Mutation trials on a minibinder against an ArsR family regulator

The starting design was an 89-residue helical minibinder, modelled against a DNA-binding transcriptional regulator of the ArsR family from Microbacteriaceae. The target sequence may represent a single domain of that protein.

Target: MSPQTAARADLFSAIADPRRRRILELLRSADRTVGELTADLGIAQPSVSQHLRLLADLGLVASTRRGTSSVYRLTPEPLATVRDWVDAQSRPSQ

Starting design: SKKLSKEDLEFNAELYFLSQVLIGYKNGPGISAKYLRKVIKAYKKGDVKKLEKLLKKQEKELKKVNKKAGDEFKEKVKTFLKYLKEANQ

Predicted structure:
């Protein structure tokens, strides 16, 4: 499996989880702290932090320090890999 | 005003399309694979009525194999179509 294929499979897996999708939706509308995301998701903060770590490792979110808190923002550019695959499926071969 | 711009709604619709609608086609032989290209074309054209028809047929085919999978697909499609329709207003 090529690195690009593995990265695409990881991106598909990442956005398949409903809590990670909700995180991305919330970050589309505004940058948010872990506490703000936790309040919306209604799950334990360590779980939210694990989701954010996975998303950050894939380049789908990034953080910046603001005081004692980290503020997360959406970086959706890696989804282009998935979009390119979808576009290829809609076209005839060649 | 408020909460979700057209661009936010389009992002959410795409997120659900990629993650929930298309992934079933990737793993499904037979009827699911048959409709993948039609579904993608309808989505790119923004043809909501055609999308509704195609996705309903996929829901029915999934229910024949696994009722729970079909019910889950129906709910995912409902969320996807909600965002898409709101974005088109």
């Amino acid at each position: 499996m090529s690195p690009q294929t593995a990265a695409r499979a990881d991106l598909f897996s990442a956005i398949a989880d409903p809590r990670r999708r909700r995180i991305l939706e919330l970050l589309r509308s505004a940058d948010r702290t872990v506490g703000e995301l936790t309040a919306d998701l209604g799950i334990a903060q360590p779980s939210v932090s694990q989701h954010l770590r996975l998303l950050a490792d894939l380049g789908l979110v990034a953080s910046t320090r603001r005081g004692t808190s980290s503020v997360y923002r959406l970086t959706p550019e890696p989804l282009a890999t998935v979009r390119d695959w979808v576009d290829a499926q809609s076209r005839p071969s060649q | 005003s408020k909460k979700l711009s057209k661009e936010d709604l389009e992002f959410n619709a795409e997120l659900y399309f990629l993650s929930q609608v298309l992934i079933g086609y990737k793993n499904g032989p037979g009827i699911s694979a048959k409709y993948l290209r039609k579904v993608i074309k309808a989505y790119k054209k923004g043809d909501v009525k055609k999308l509704e028809k195609l996705l309903k047929k996929q829901e029915k085919e999934l229910k024949k194999v696994n009722k729970k999978a079909g019910d889950e697909f129906k709910e995912k499609v409902k969320t996807f179509l909600k965002y898409l329709k709101e974005a088109n207003q």

The binder lay with its first helix across a largely helical face of the target. Near one end, binder F11 sat among target L24, R28, L74 and L79, while binder D8 and E14 formed salt bridges with target R28 and R83, respectively. In the middle, binder L15 packed against target I15, R21 and L24, and binder Y16 lay against target R21. Further along, binder L18 and L22 covered target V86, and binder I23 met target F12. The binder's second helix ran beside target V86, Q89 and S90, with a salt bridge from binder K44 to target D87.

All structures here, and every verdict on whether binding rose, fell or held, came from computation rather than measurement. Each trial mutated the best binder so far, called the reference, and was compared with it.

1. Y83->A, in the binder's fourth helix, was predicted to weaken binding. The tyrosine had only grazed target E25, yet the alanine variant could not be placed on the target with confidence. So light a contact did not explain the loss. The large side chain may have supported the binder's own fold as well as reaching toward the target. The starting design remained the reference.

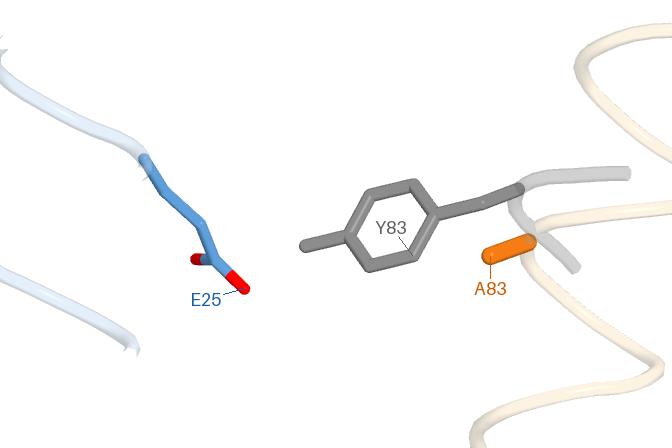
Binder Y83->A near target E25, with the variant laid onto the reference pose; in the close-ups, old side chains are gray, new ones orange and target residues blue. In every panel, a dashed line is a polar contact in that particular model; some don't hold up in repeat predictions, and the text doesn't count them.

2. F11->Y in the first helix and L36->F in the second were together predicted to be harmful. Binder F11 had occupied the mostly nonpolar site formed by target L24, R28, L74 and L79, and binder L36 had rested on target Q89. The variant had no reliable pose. One mutation added a polar hydroxyl and the other added bulk, but this trial could not separate their effects. Neither was kept.

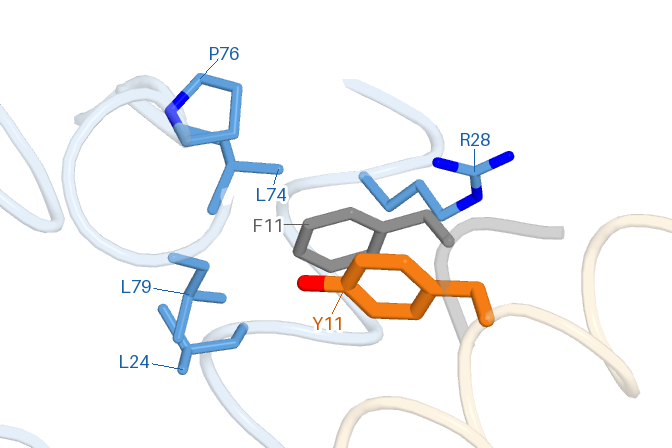
Binder F11->Y with target L24, R28, L74, P76 and L79.

3. With E14->W in the first helix, the design was predicted to bind worse. The glutamate had both packed against target R83 and paired with its positive charge, whereas the variant's placement was uncertain. Tryptophan can stack on arginine but cannot form a salt bridge, so the lost charge, the larger side chain or both were plausible causes. E14 stayed.

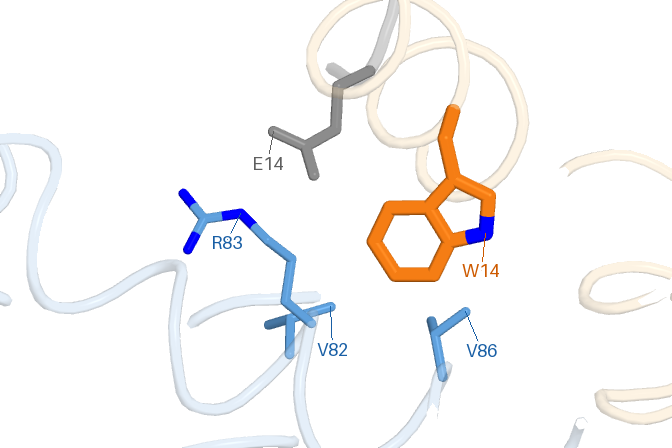
Binder E14->W, laid onto the reference pose, with target V82, R83 and V86.

4. Y83->F was predicted to weaken binding. Phenylalanine kept the aromatic ring of the residue that had brushed target E25, but no dependable complex emerged. Since only the hydroxyl had been removed, that group appeared to matter, perhaps as a hydrogen-bond donor within reach of the target's glutamate. The mutation was dropped.

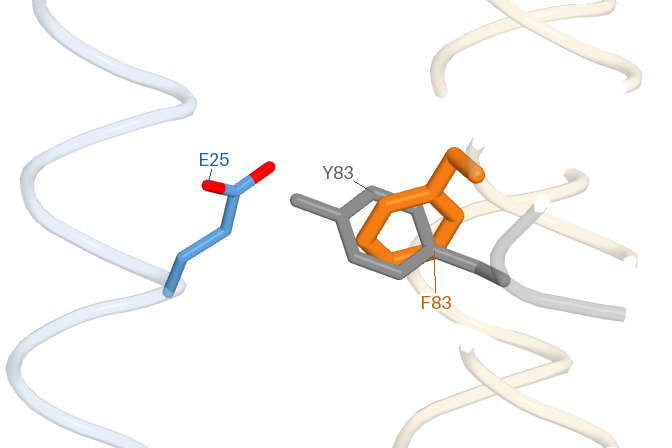
Binder Y83->F, laid onto the reference pose, near target E25.

5. The Y83->N variant was predicted to bind worse than the reference. The faint contact with target E25 gave way to an uncertain pose. Asparagine can donate hydrogen bonds, but it is much shorter than tyrosine and has no ring, which suggested that polarity alone was not enough here. The reference was unchanged.

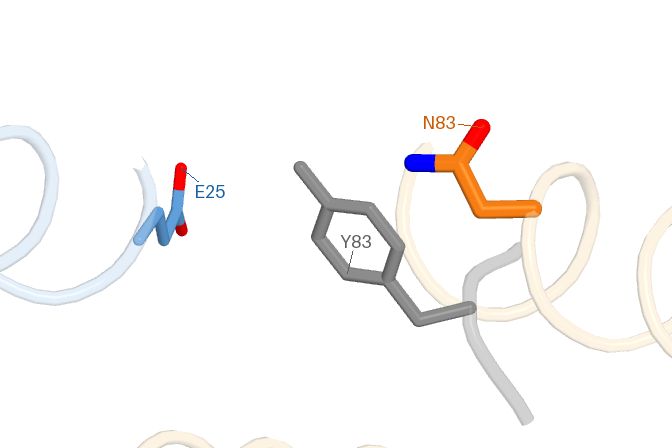
Binder Y83->N, laid onto the reference pose, near target E25.

6. R37->L, in the second helix, was predicted to be harmful. The arginine had packed against target S90 at the edge of the interface, and the leucine variant did not settle convincingly on the target. A long, charged side chain may have suited this polar rim better than a shorter, greasy one, although the contact alone said little about why. R37 was retained.

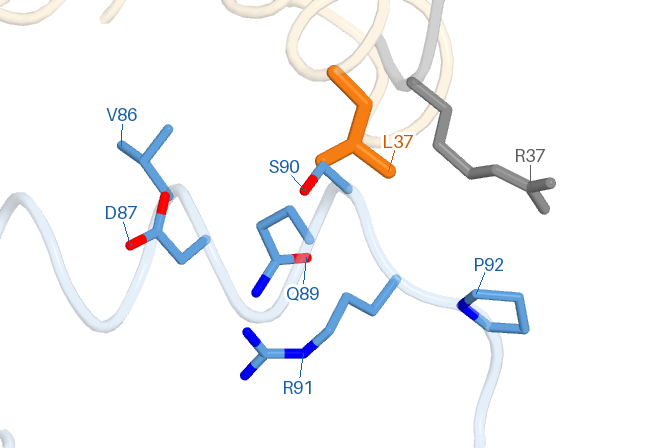
Binder R37->L, laid onto the reference pose, with target V86, D87, Q89, S90, R91 and P92.

7. For Y83->H, binding was predicted to be worse. Histidine offered both a ring and a hydrogen-bonding group in place of the tyrosine beside target E25, but again the pose was unreliable. With alanine, phenylalanine, asparagine and histidine all falling short, the simplest inference was that the position needed tyrosine's particular combination of a ring and a far-reaching hydroxyl. Y83 stayed.

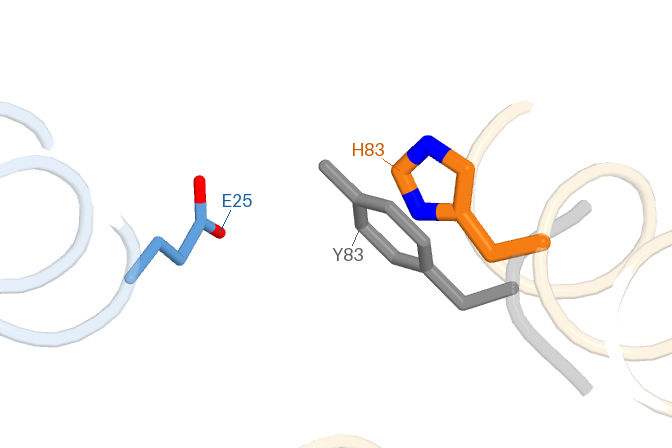
Binder Y83->H, laid onto the reference pose, near target E25.

8. F11->Y, this time alone, was predicted to weaken binding. The phenylalanine had fitted among target L24, R28, L74 and L79, while the tyrosine variant lacked a trustworthy pose. A hydroxyl pushed between leucines would need room and would give up water with little in return, which may explain the result. This mutation was thus harmful without L36->F, whose own effect remained unknown. It was discarded.

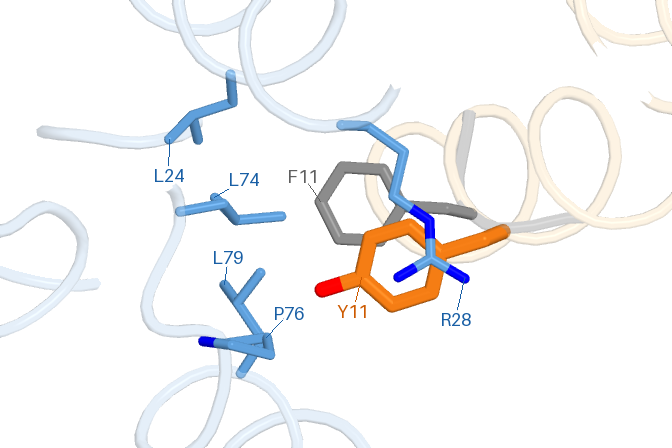
Binder F11->Y with target L24, R28, L74, P76 and L79.

9. D8->E, early in the first helix, was predicted to strengthen binding greatly. The aspartate had packed on target R28 and formed a salt bridge with it. The glutamate instead packed against target S29 and made a hydrogen bond to it. Its extra methylene presumably supplied the reach, and glutamate also tends to favor a helix more than aspartate does. Giving up a salt bridge was therefore not necessarily costly, though the exchange of contacts did not obviously account for so large a gain. This variant became the reference.

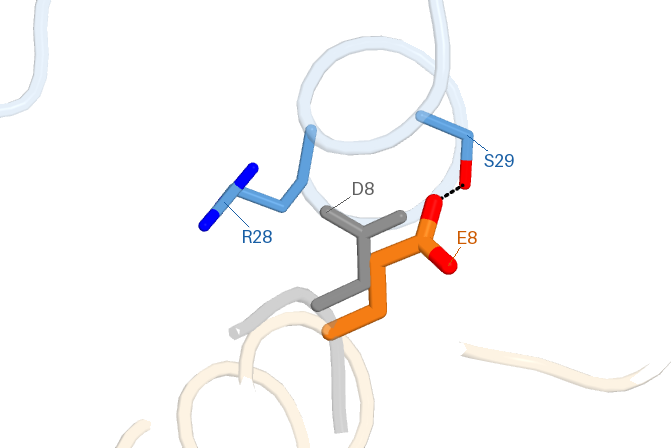
Binder D8->E with target R28 and S29.

10. K76->F, in the fourth helix, was predicted to be helpful. Neither the lysine nor the phenylalanine made a steady contact with the target. The differences lay in the first helix, where binder V21 gained packing on target V86 and binder L22 on target F12, while binder Q20 lost its contact with target R21. The effect seemed indirect: the new ring may have altered packing within the binder and so adjusted how that helix met the target. The mutation was carried forward alongside E8.

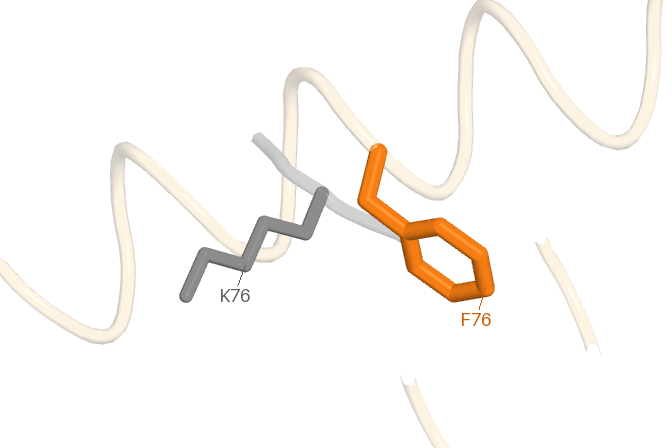
Binder K76->F, with no target residue close enough to be drawn.

11. E7->Y, near the start of the first helix, was predicted to weaken binding sharply. The glutamate had made only glancing contact with target R28, yet the tyrosine variant could not be positioned reliably. That contact was too slight to explain the size of the loss. Charges attract without close packing, however, so an acidic residue near the arginine may have contributed more than its contact suggested. The reference stood.

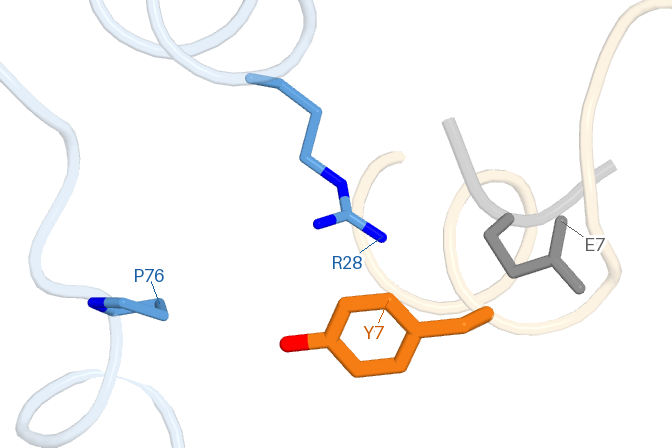
Binder E7->Y with target R28 and P76.

12. The F11->L variant was predicted to bind far worse. Leucine preserved the nonpolar character of the residue lodged among target L24, R28, L74 and L79, but the model no longer gave a clear binding arrangement. Taken with the tyrosine result, this suggested a site selective for shape as well as greasiness. A flat, unsubstituted ring probably filled it in a way that a smaller, branched side chain could not. F11 was kept.

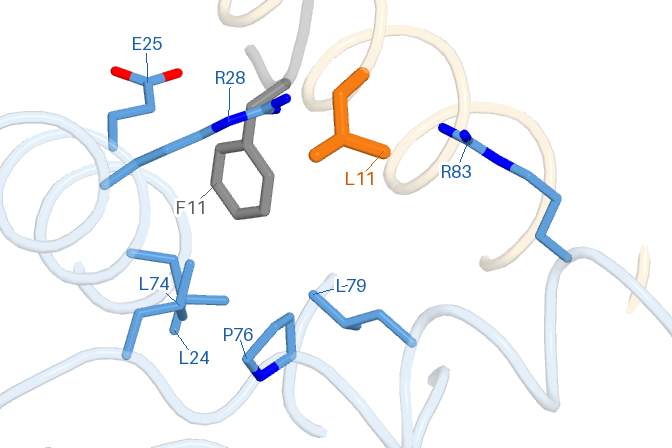
Binder F11->L with target L24, E25, R28, L74, P76, L79 and R83.

13. E7->L was predicted to be very harmful. Where the glutamate had skimmed target R28, the leucine variant yielded no dependable pose. An aromatic and an aliphatic replacement had now both fared badly, pointing to their shared loss of negative charge, or their added hydrophobicity at the rim, as the likely cause. The glutamate remained.

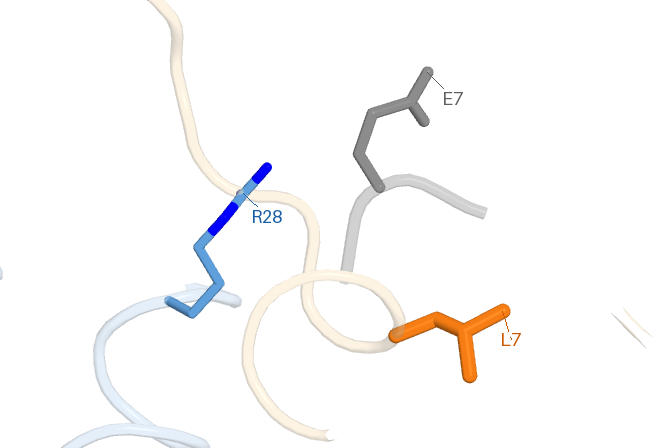
Binder E7->L, laid onto the reference pose, near target R28.

14. L22->A and Y25->K, both late in the first helix, were together predicted to strengthen binding. Binder L22 had packed on target F12, V82 and W85, whereas the alanine touched only F12. Binder Y25 had packed on target W85 and hydrogen-bonded to target Q89, and the lysine kept just the W85 contact. Elsewhere, binder V21 gained target W85 and binder F76 reached target R21, while binder F11 lost target L24 and binder R37 lost target S90. Less bulk may have let the helix settle differently, and lysine can lie favorably along a tryptophan ring. Neither mutation was tested alone, so the credit belonged to the pair, and both entered the reference.

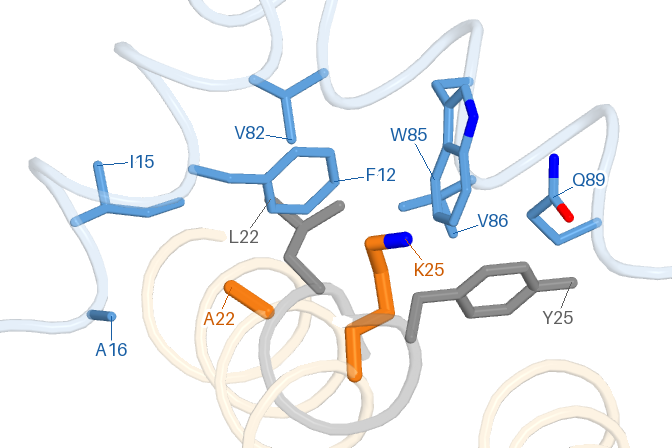
Binder L22->A and Y25->K with target F12, I15, A16, V82, W85, V86 and Q89.

15. With L4->M in the opening loop and Y16->M in the first helix, the design was predicted to bind much worse. Binder L4 had lightly touched target S29, and its replacement made no lasting contact. Binder Y16 had packed on target R21 and hydrogen-bonded to target E25, while methionine only brushed R21. Binder E8 also lost its packing on target R28 and its hydrogen bond to target S29, and binder F17 left target V86. New contacts of binder F11, L15 and R37 with target L24, L79 and S90, respectively, did not compensate. Losing the tyrosine's ring and hydroxyl was a plausible cause, but the mutations were not separated. Both were dropped.

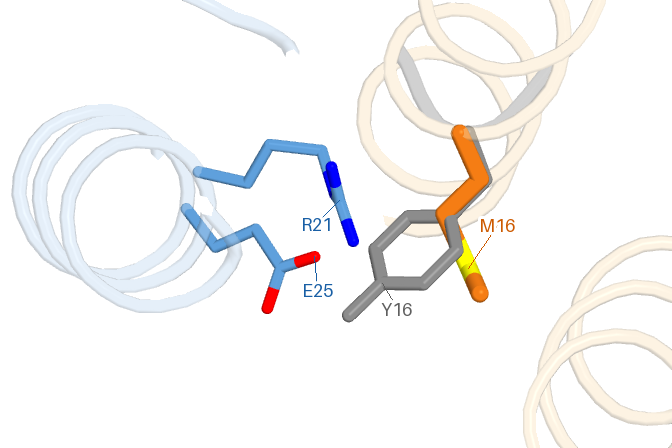
Binder Y16->M with target R21 and E25.

16. F17->H, in the middle of the first helix, was predicted to weaken binding severely. The phenylalanine had packed against target V86, and the histidine variant's placement was uncertain. A valine side chain offers no hydrogen-bonding partner, so a smaller, polar ring was probably a poor cover for it. The reference did not change.

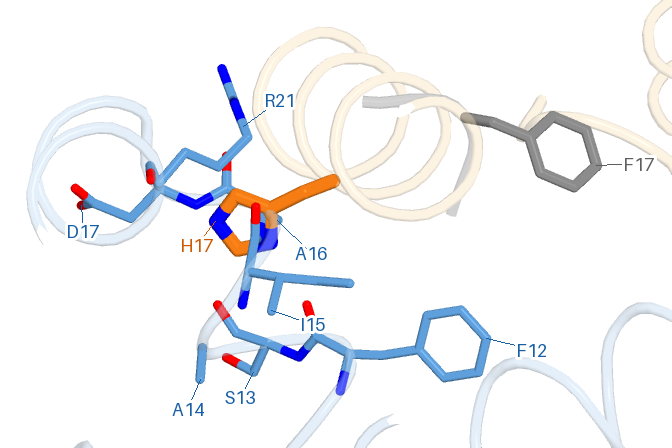
Binder F17->H, laid onto the reference pose, with target F12, S13, A14, I15, A16, D17 and R21.

17. E10->I combined with F17->H, both in the first helix, was predicted to be strongly harmful. Binder E10 had made no steady target contact, binder F17 had rested on target V86, and the double variant had no convincing pose. F17->H had already caused a large predicted loss alone, so the trial showed only that E10->I did not rescue it. Neither mutation was kept.

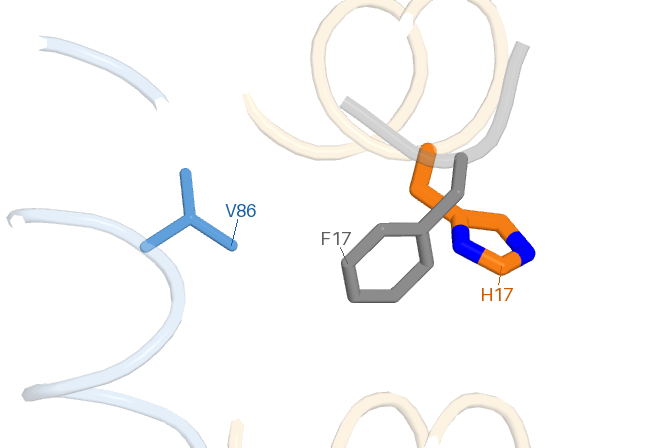
Binder F17->H with target V86.

The best design overall was the one from trial 14, carrying D8->E, L22->A, Y25->K and K76->F. It was predicted to bind far better than the starting design, and its interface was modelled with confidence.

Final design: SKKLSKEELEFNAELYFLSQVAIGKKNGPGISAKYLRKVIKAYKKGDVKKLEKLLKKQEKELKKVNKKAGDEFKEFVKTFLKYLKEANQ

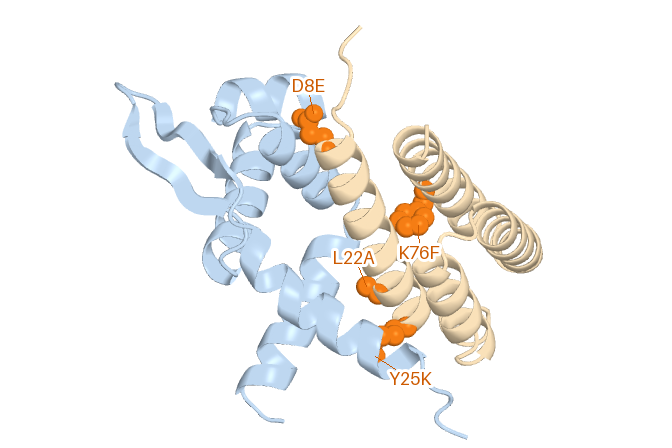
The whole final complex, with the target in pale blue, the binder in pale orange and the side chains that differ from the start as orange spheres.

For this target, the predictions favored a binder helix with a closely fitted nonpolar face. That meant phenylalanine at binder position 11, against target R28, L74 and L79, and at position 17, against target V86. Binder L15, L18, V21 and I40 extended the packing over target I15, L24, V82, W85 and V86, although these positions were never varied. Near target F12 and W85, the smaller A22 paired with K25 was preferred to leucine and tyrosine. Phenylalanine was also favored at binder position 76, where it ended up against target R21.

Around that core, the predictions favored well-placed polar groups: glutamates at binder positions 7 and 8 near target R28 and S29, a glutamate at 14 opposite target R83, and arginine over leucine at 37. Binder K44 remained paired with target D87. Binder Y16 and Y83 both hydrogen-bonded to target E25 in the final model, with the evidence for needing tyrosine firmer at 83. The changes to avoid, on these predictions, were adding polarity to the phenylalanines at 11 and 17, shrinking F11, swapping the charged rim residues at 7, 14 and 37 for hydrophobic ones, and treating a lightly touching residue such as E7 or Y83 as dispensable.